# Designing a minibinder against ribonuclease VapC

A methionine, its flexible, greasy side chain within reach of a partner, sits in a largely helical patch of ribonuclease VapC from a Candidatus Saccharibacteria bacterium. That patch is the site for a 92-residue minibinder. Every structure and binding outcome here comes from computation, and none is measured.

Target sequence: MMLLDTNAYTAIMLNKPQVVELIKSAHEIMLPIPVIAELKQGFILGSQLQRNEQYFADFLSQQHVIIANPVLETARISADISSYCRKRGRVLSHNDLWIAALAIEHDTRLVTYDRDFMALSDRLGDKLVLLDD

Starting binder: SLLGLLEKVLKLMIKAARKMKDNPHFGEYLAVQFERMLAKVKALEASDLSDEEKAKQAEEIRNSIRKLIKFASHFLPEEDAEEIKEEFAKTE

Structure prediction before any mutation:
């Protein structure tokens, strides 16, 4: 199972080989609510809102695509991560904290292009999959 | 049969996805999703489940394939998408 950030989703749609090779090996793809919010915001700011919304809605309807919803346990993990990062002189955005908390909660690989998640490299270990194409 | 028709549809979808020369990596992603669904069809066909349970699960698979076609048709060549939709309509 893989949990994607915003740029990982767009990289799939842009035919990027690193992320596509990873998802070929995964049975399920998880999208956090904070990622969905970022994507929808980007669609509104872009020139292809109706097309992008329709593509995304159809993608979300797929059986292998799971939406990850925050719950009270997510909030606890998010607070733990925030404390972990602060003790190391690091700050993650609120969205990145929620994304990482959901990845930990579901014991998934976090697939991302965002190097800010290196603040959690020791905590996530090999579950942090950082892409660069 | 429903399962036979669904298998035919999925084979058309796999073939179309692997012909996507402008987006070969994304085409391969689509093909993998269609092959996983084809494996579900074949497993259900080979199962010892009752006729009633097979029919129920076949309907669920048809609904999933309908959603796959809707998503994939945004990216597949228009000719292939139309052929797939025509063949899928035979299952309705």
């Amino acid at each position: 199972m893989m949990l994607l950030d915003t740029n990982a989703y767009t990289a799939i749609m842009l035919n990027k080989p690193q992320v596509v090779e990873l998802i070929k090996s995964a049975h399920e793809i998880m999208l956090p609510i904070p990622v969905i919010a970022e994507l929808k915001q980007g669609f509104i700011l872009g020139s292809q809102l109706q097309r992008n919304e329709q593509y995304f809605a159809d993608f979300l309807s797929q059986q292998h695509v799971i939406i990850a919803n925050p719950v009270l346990e997510t909030a606890r993990i998010s607070a733990d991560i925030s404390s972990y990062c602060r003790k190391r002189g690091r700050v993650l955005s609120h969205n990145d904290l929620w994304i990482a908390a959901l990845a930990i909660e579901h014991d998934t690989r976090l697939v991302t292009y965002d190097r800010d998640f290196m603040a959690l490299s020791d905590r996530l270990g090999d579950k942090l999959v950082l892409l660069d194409d | 049969s429903l399962l036979g028709l669904l298998e035919k549809v999925l084979k058309l979808m796999i073939k179309a996805a692997r012909k996507m020369k402008d987006n070969p990596h994304f085409g391969e992603y689509l093909a993998v999703q269609f092959e996983r669904m084809l494996a579900k069809v074949k497993a259900l066909e080979a199962s010892d489940l009752s006729d009633e349970e097979k029919a129920k699960q076949a309907e669920e698979i048809r609904n999933s394939i309908r959603k796959l076609i809707k998503f994939a048709s945004h990216f597949l060549p228009e000719e292939d998408a139309e052929e797939i939709k025509e063949e899928f309509a035979k299952t309705e």

The binder's second helix lies along target Asn15 to Lys24 and reaches target His64. Its third helix meets target Met13 and the stretch from Tyr55 to Gln62. All substitutions are in the binder, and each mutant is built from and compared with the template, the best design so far.

1. Is p.Gln33Val + p.Glu86Ala predicted to enhance binding? Yes, it is. In helix 2, Val33 rests against target His64 as the glutamine did, and a compact nonpolar group may suit that ring. Position 86, in helix 4, makes no lasting contact before or after, and binder Phe26 stops packing against target Asn15. The contacts do not explain the gain. Both substitutions enter the template.

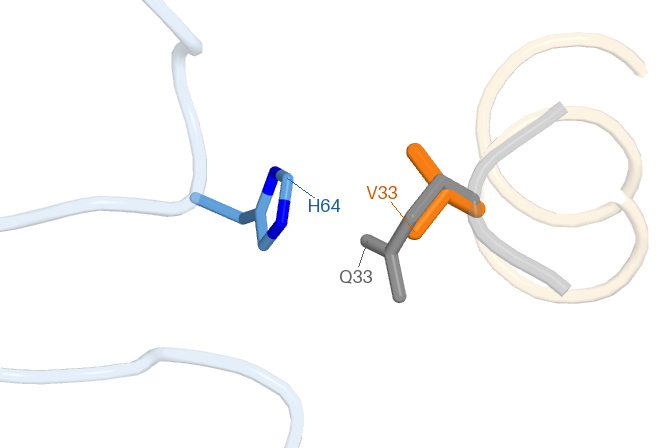
p.Gln33Val beside target His64, with the old side chain gray, the new one orange and target residues blue. In every panel, a dashed line is a polar contact in that particular model; only those that persist from model to model count as bonds in the text.

2. Compared with the template, does p.Asn23Met + p.Lys67Asn + p.Ile69Val improve modelled binding? Yes, greatly. Loop residue 23 still leans on target Asn15, and position 69 stays off the target. In helix 3, Asn67 hydrogen-bonds to the backbone of target Ser61, replacing a bond from the lysine's backbone to target Gln62. Binder Ser64 gains a bond to target Gln63, while binder Leu68 and Phe71 pick up packing on target Gln62 and Met13, respectively. Helix 3 may sit more snugly, though no single substitution can be credited. All three are kept.

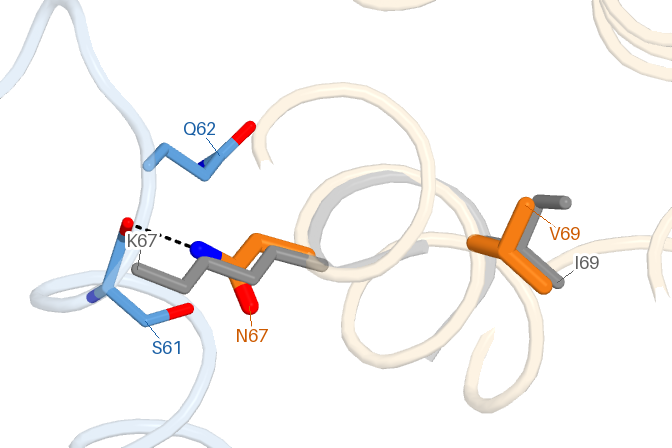
p.Lys67Asn + p.Ile69Val, with target Ser61 and Gln62.

3. If p.Phe26Leu + p.Tyr29Leu + p.Phe75Tyr were built, would it beat the template? Probably not; it is predicted to fall far short. The binder docks differently. Position 26 leaves target Ile12 and Asn15 for Met13 and Leu14. Position 29 gives up target Ile23, Lys24, Ile29 and a hydrogen bond to His64, landing on Tyr9, Thr10, Met13 and Phe43. Position 75 moves from target Tyr55 to Leu14 and Lys16. The old ring contacts may help fix the orientation.

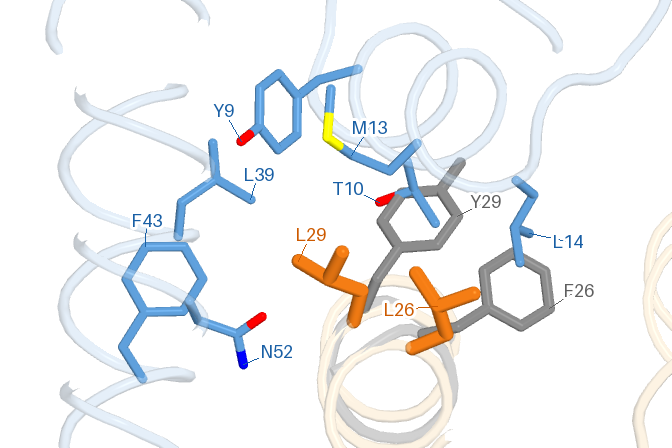
p.Tyr29Leu + p.Phe26Leu, with the old binder laid onto the new pose near target Tyr9, Thr10, Met13, Leu14 and Phe43.

4. What is the predicted outcome of p.Phe26Arg + p.Lys70Arg? Severely impaired binding, with no reliable docking. In the template, Phe26 lies against target Ile12 and Asn15, and Lys70 against target Asp58. Arginine keeps the positive charge beside that aspartate but introduces one beside the isoleucine, so position 26 is the likelier problem.

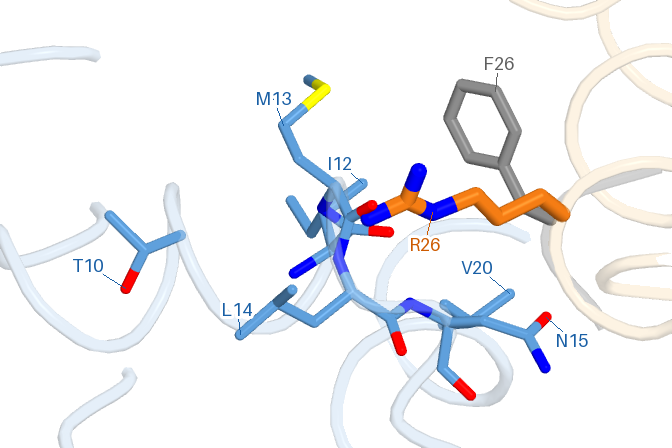
p.Phe26Arg laid onto the earlier pose, near target Ile12, Met13, Asn15 and Val20.

5. Does p.Met23Asn + p.His25Tyr + p.Asn67Lys enhance computed binding? No, it reduces it sharply. Asn23 still touches target Asn15, and Tyr25 preserves the histidine's contacts with target Asn15, Pro17 and Val20. Lys67 trades the bond to target Ser61 for its former one to Gln62, and the packing gained by binder Leu68 and Phe71 disappears. This partial reversal of mutant 2 fits a role for Asn67, without separating it from the other changes.

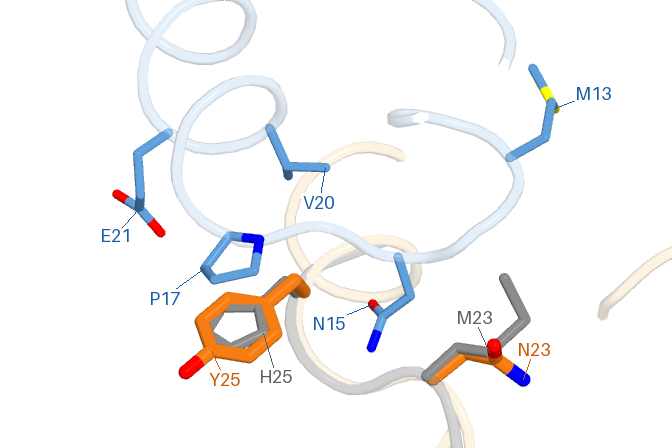
p.His25Tyr + p.Met23Asn, with target Met13, Asn15, Pro17 and Val20.

6. Against the template, does p.Arg36Thr + p.His74Asn improve predicted binding? No, it declines steeply, and the model finds no dependable placement. Arg36 reaches from helix 2 to hydrogen-bond with the backbone of target Lys24 and Ala26, a span threonine is probably too short to cover. His74, in helix 3, packs against target Tyr55 and bonds to Asp58; asparagine can offer a bond but no ring. Either loss could matter.

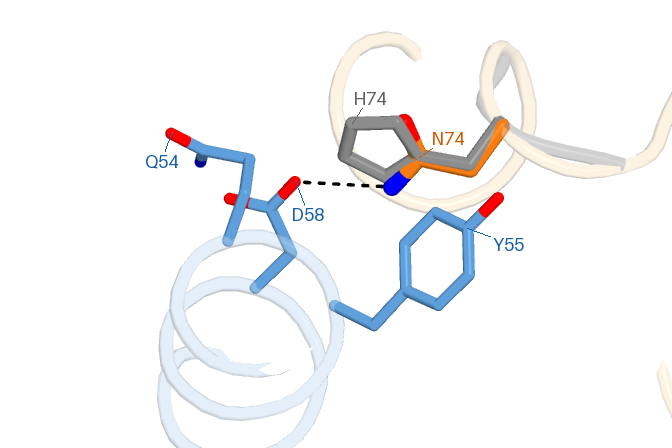
p.His74Asn, with target Gln54, Tyr55 and Asp58.

7. Would p.Phe26Tyr + p.His74Asn outdo the template? Probably not; its modelled binding is much weaker. Tyr26 keeps its backbone bond to target Asn15 and adds a bond to Gln62. Asn74 retains the bond to target Asp58 but exchanges Tyr55 for Gln54. Binder Met23 and Tyr29 gain contacts, while binder Asn67 loses target Ser61 and Arg36 loses target His27. New hydrogen bonds may be poor compensation for an altered fit.

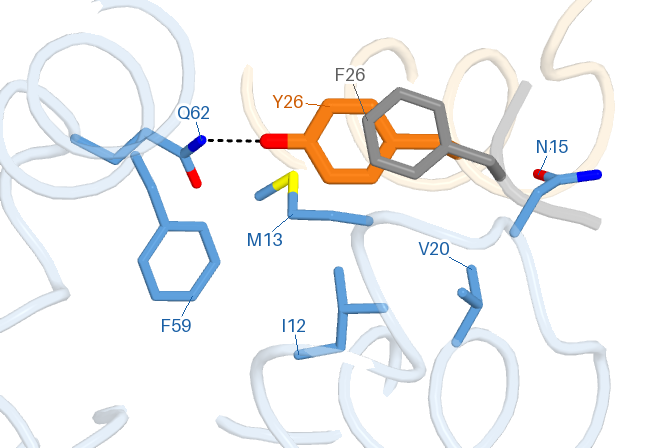
p.Phe26Tyr, with target Ile12, Met13, Asn15 and Gln62.

8. How does p.Pro24Phe + p.Tyr29Leu fare? Predicted binding is badly impaired, and no trustworthy complex emerges. Pro24 only grazes target Asn15, but proline often suits the start of a helix. Leu29 lacks the hydroxyl with which tyrosine can bond to target His64, and offers less surface to target Ile23 and Ile29. Since mutant 3 also carries Leu29, suspicion falls on the loss of that tyrosine.

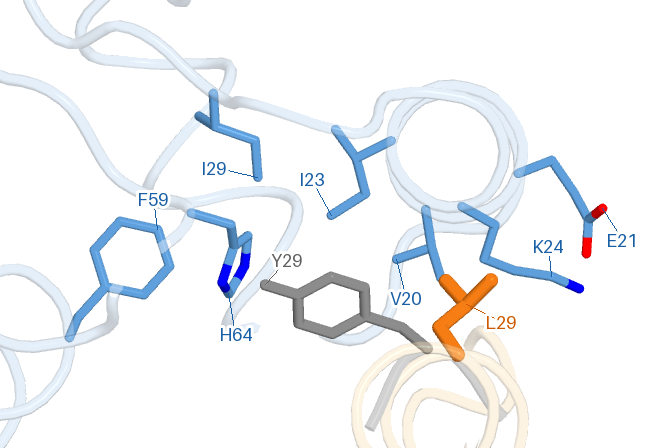
p.Tyr29Leu laid onto the earlier pose, near target Ile23, Lys24, Ile29 and His64.

9. Is p.Pro24Glu + p.Phe26Leu expected to enhance binding? No, it reduces it. Glu24 brushes target Asn15 as lightly as proline did. Leu26 keeps the backbone bond to that asparagine but gives up packing on it and on target Ile12. The cost could lie in that packing or in losing proline's rigidity at the start of helix 2.

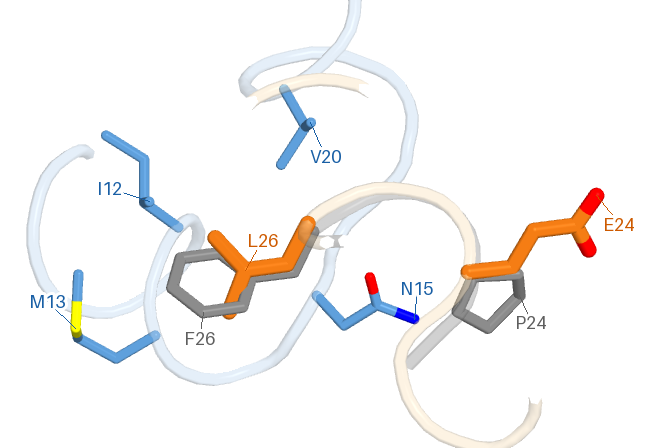
p.Phe26Leu + p.Pro24Glu, with target Ile12, Met13, Asn15 and Val20.

10. Does p.Ser64Leu + p.Phe75His improve on the template's computed binding? No, it drops a long way, leaving the docking uncertain. Both positions are in helix 3. Leucine's side chain cannot make the hydrogen bond that Ser64 offers target Gln63. Histidine is smaller and more polar than Phe75, so it may cover target Tyr55 less well.

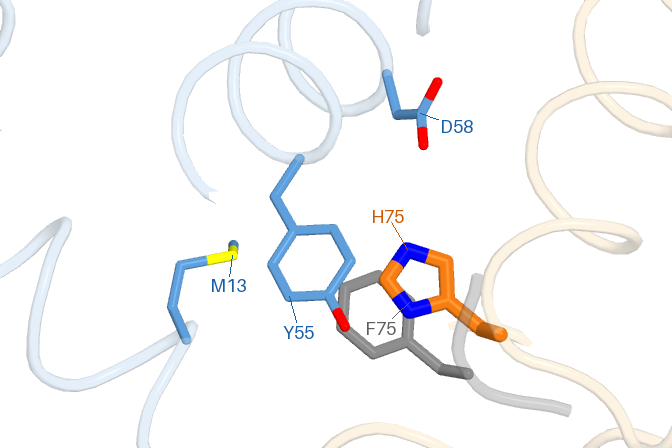
p.Phe75His, with target Met13, Tyr55 and Asp58.

11. Would p.Val33His + p.Phe75Tyr beat the template? Probably not; the prediction puts it far behind. His33 still meets target His64, and Tyr75 adds target Asp58 to its contact with Tyr55. As in mutant 7, binder Met23 gains target Met13 and binder Tyr29 gains target Gln62, while the contacts with target Ser61 and His27 made by binder Asn67 and Arg36 vanish. The bulkier side chains may nudge the binder into a poorer seat.

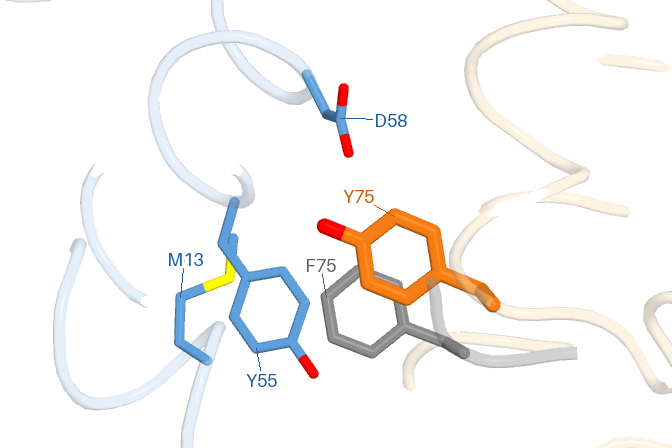
p.Phe75Tyr, with target Met13, Tyr55 and Asp58.

12. What does the model make of p.Tyr29Arg + p.Phe71Lys? Greatly impaired predicted binding, without a credible bound position. Phe71 normally nestles among target Met13, Asp58, Phe59 and Gln62, while Tyr29 covers the target's Ile23 and Ile29. Replacing both rings with charged chains probably leaves these greasy surfaces without suitable partners.

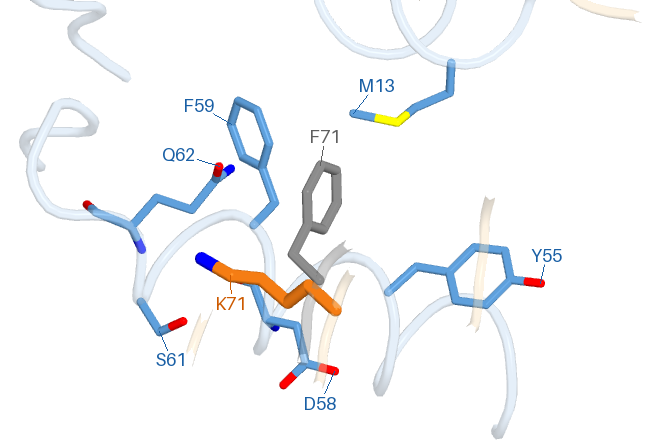
p.Phe71Lys laid onto the earlier pose, near target Met13, Asp58, Phe59 and Gln62.

13. Does p.Glu28Ile + p.Val33Phe + p.Met37Leu strengthen modelled binding? No, it weakens it greatly, and the binder cannot be placed with confidence. All three lie in helix 2. Isoleucine removes the negative charge next to target Lys24, phenylalanine may crowd target His64, and Met37 hardly reaches target Gln63 to begin with. Their separate effects are unknown.

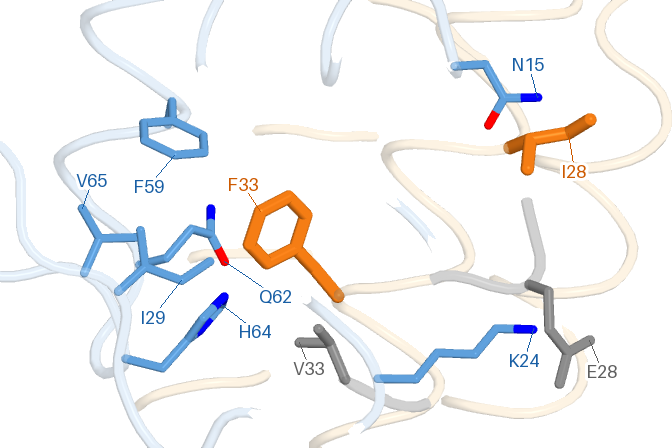
p.Val33Phe + p.Glu28Ile, with target Lys24, Ile29, Phe59 and His64.

14. Next to the template, is predicted binding better with p.Asp22Asn + p.Arg36Met + p.Phe71Asp? No, it is far worse, with no convincing docking. Loop residue Asp22 only skims target Asn15. Met36 has length but lacks arginine's hydrogen-bond donors for the target backbone. Asp71 would put a negative charge near target Asp58 and remove the ring from target Met13 and Phe59, plausibly a double penalty.

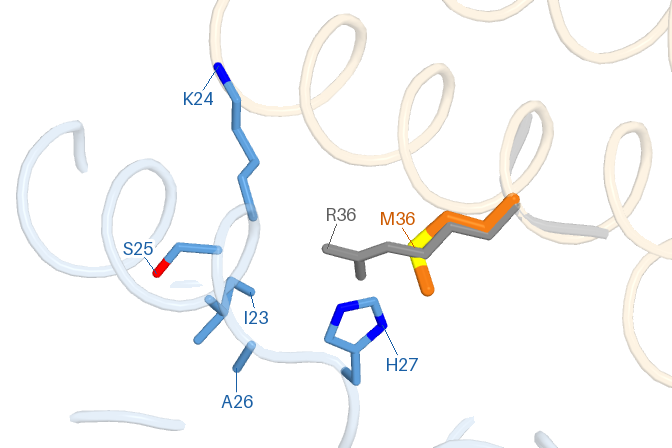
p.Arg36Met laid onto the earlier pose, near target Lys24, Ala26 and His27.

15. If p.Phe26Leu + p.Asp80Ala were built, would it beat the template? Most likely, yes; predicted binding improves. Leu26 again keeps just its backbone bond to target Asn15. Position 80, in helix 4, has no stable target contact either way, although alanine generally favors a helix more than aspartate does. The contacts do not account for the gain, but the ring at 26 appears dispensable, which shifts suspicion in mutant 9 toward Glu24. Both substitutions join the template.

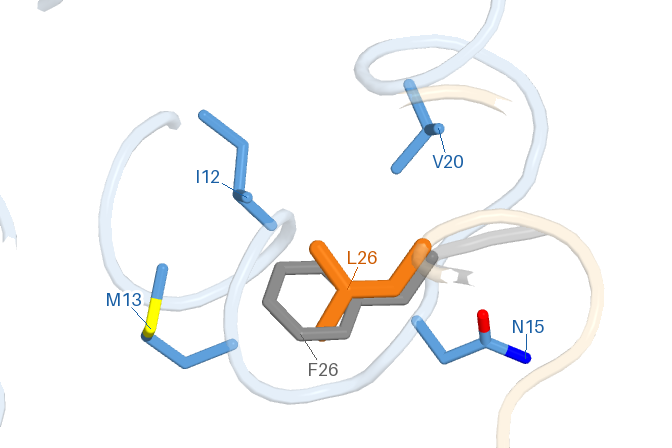
p.Phe26Leu, with target Ile12, Met13, Asn15 and Val20.

16. What outcome is computed for p.Ala17Val + p.Leu68His? Heavily impaired binding. Position 17, in helix 1, stays clear of the target. His68 keeps the leucine's contact with target Gln62, adds Gln63 and bonds to His64, and binder Met23 gains target Leu14. However, binder Tyr29 loses target Ile29 and binder Arg36 loses target His27. The histidine may displace helix 2, or the valine may disturb the binder's own packing.

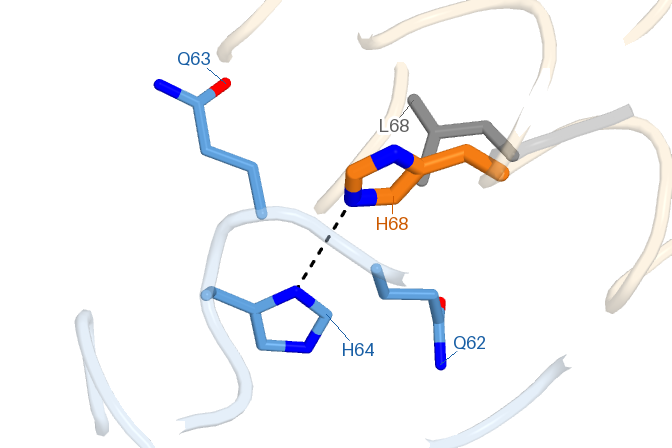
p.Leu68His, with target Gln62, Gln63 and His64.

17. Is p.Val32Trp + p.His74Asp predicted to enhance binding? No, it reduces it drastically, and no reliable pose is found. Tryptophan may be too large for the spot where Val32 touches target Lys24. Asp74 replaces a hydrogen-bond partner of target Asp58 with a like charge, and removes the ring from target Tyr55.

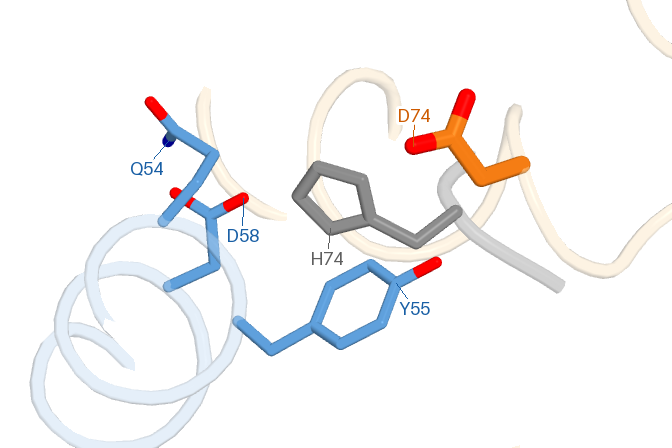
p.His74Asp, with target Gln54, Tyr55 and Asp58.

The best design is mutant 15, which carries p.Asn23Met + p.Phe26Leu + p.Gln33Val + p.Lys67Asn + p.Ile69Val + p.Asp80Ala + p.Glu86Ala. Its interface is modelled with confidence, and its predicted binding is far better than the starting binder's.

Final binder: SLLGLLEKVLKLMIKAARKMKDMPHLGEYLAVVFERMLAKVKALEASDLSDEEKAKQAEEIRNSIRNLVKFASHFLPEEAAEEIKAEFAKTE

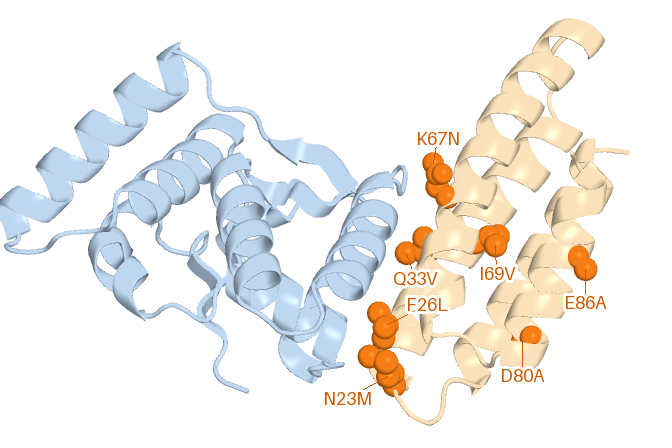
The whole final complex, with the target pale blue, the binder pale orange and side chains that differ from the start as orange spheres.

Because substitutions always come in groups, the preferences at single positions are inferences. On binder helix 2, the predictions favor Tyr29 to cover target Ile23 and Ile29 and bond to His64, Arg36 to reach the target backbone, and compact valines at 32 and 33. Binder His25 and Leu26 hold target Asn15 through their backbones, with a nonpolar side chain preferred at 26 and proline at 24.

On binder helix 3, they favor short polar side chains, Ser64 and Asn67, facing target Gln63 and Ser61, with Leu68 against target Gln62. Rings suit the rest: binder Phe71 on target Met13 and Phe59, His74 between target Tyr55 and Asp58, and Phe75 on target Tyr55.

The predictions argue against charges on the greasy patches, acids facing target Asp58, extra bulk at binder positions 32 and 33, and new hydrogen bonds that come at the expense of contacts with target His27 and Ser61.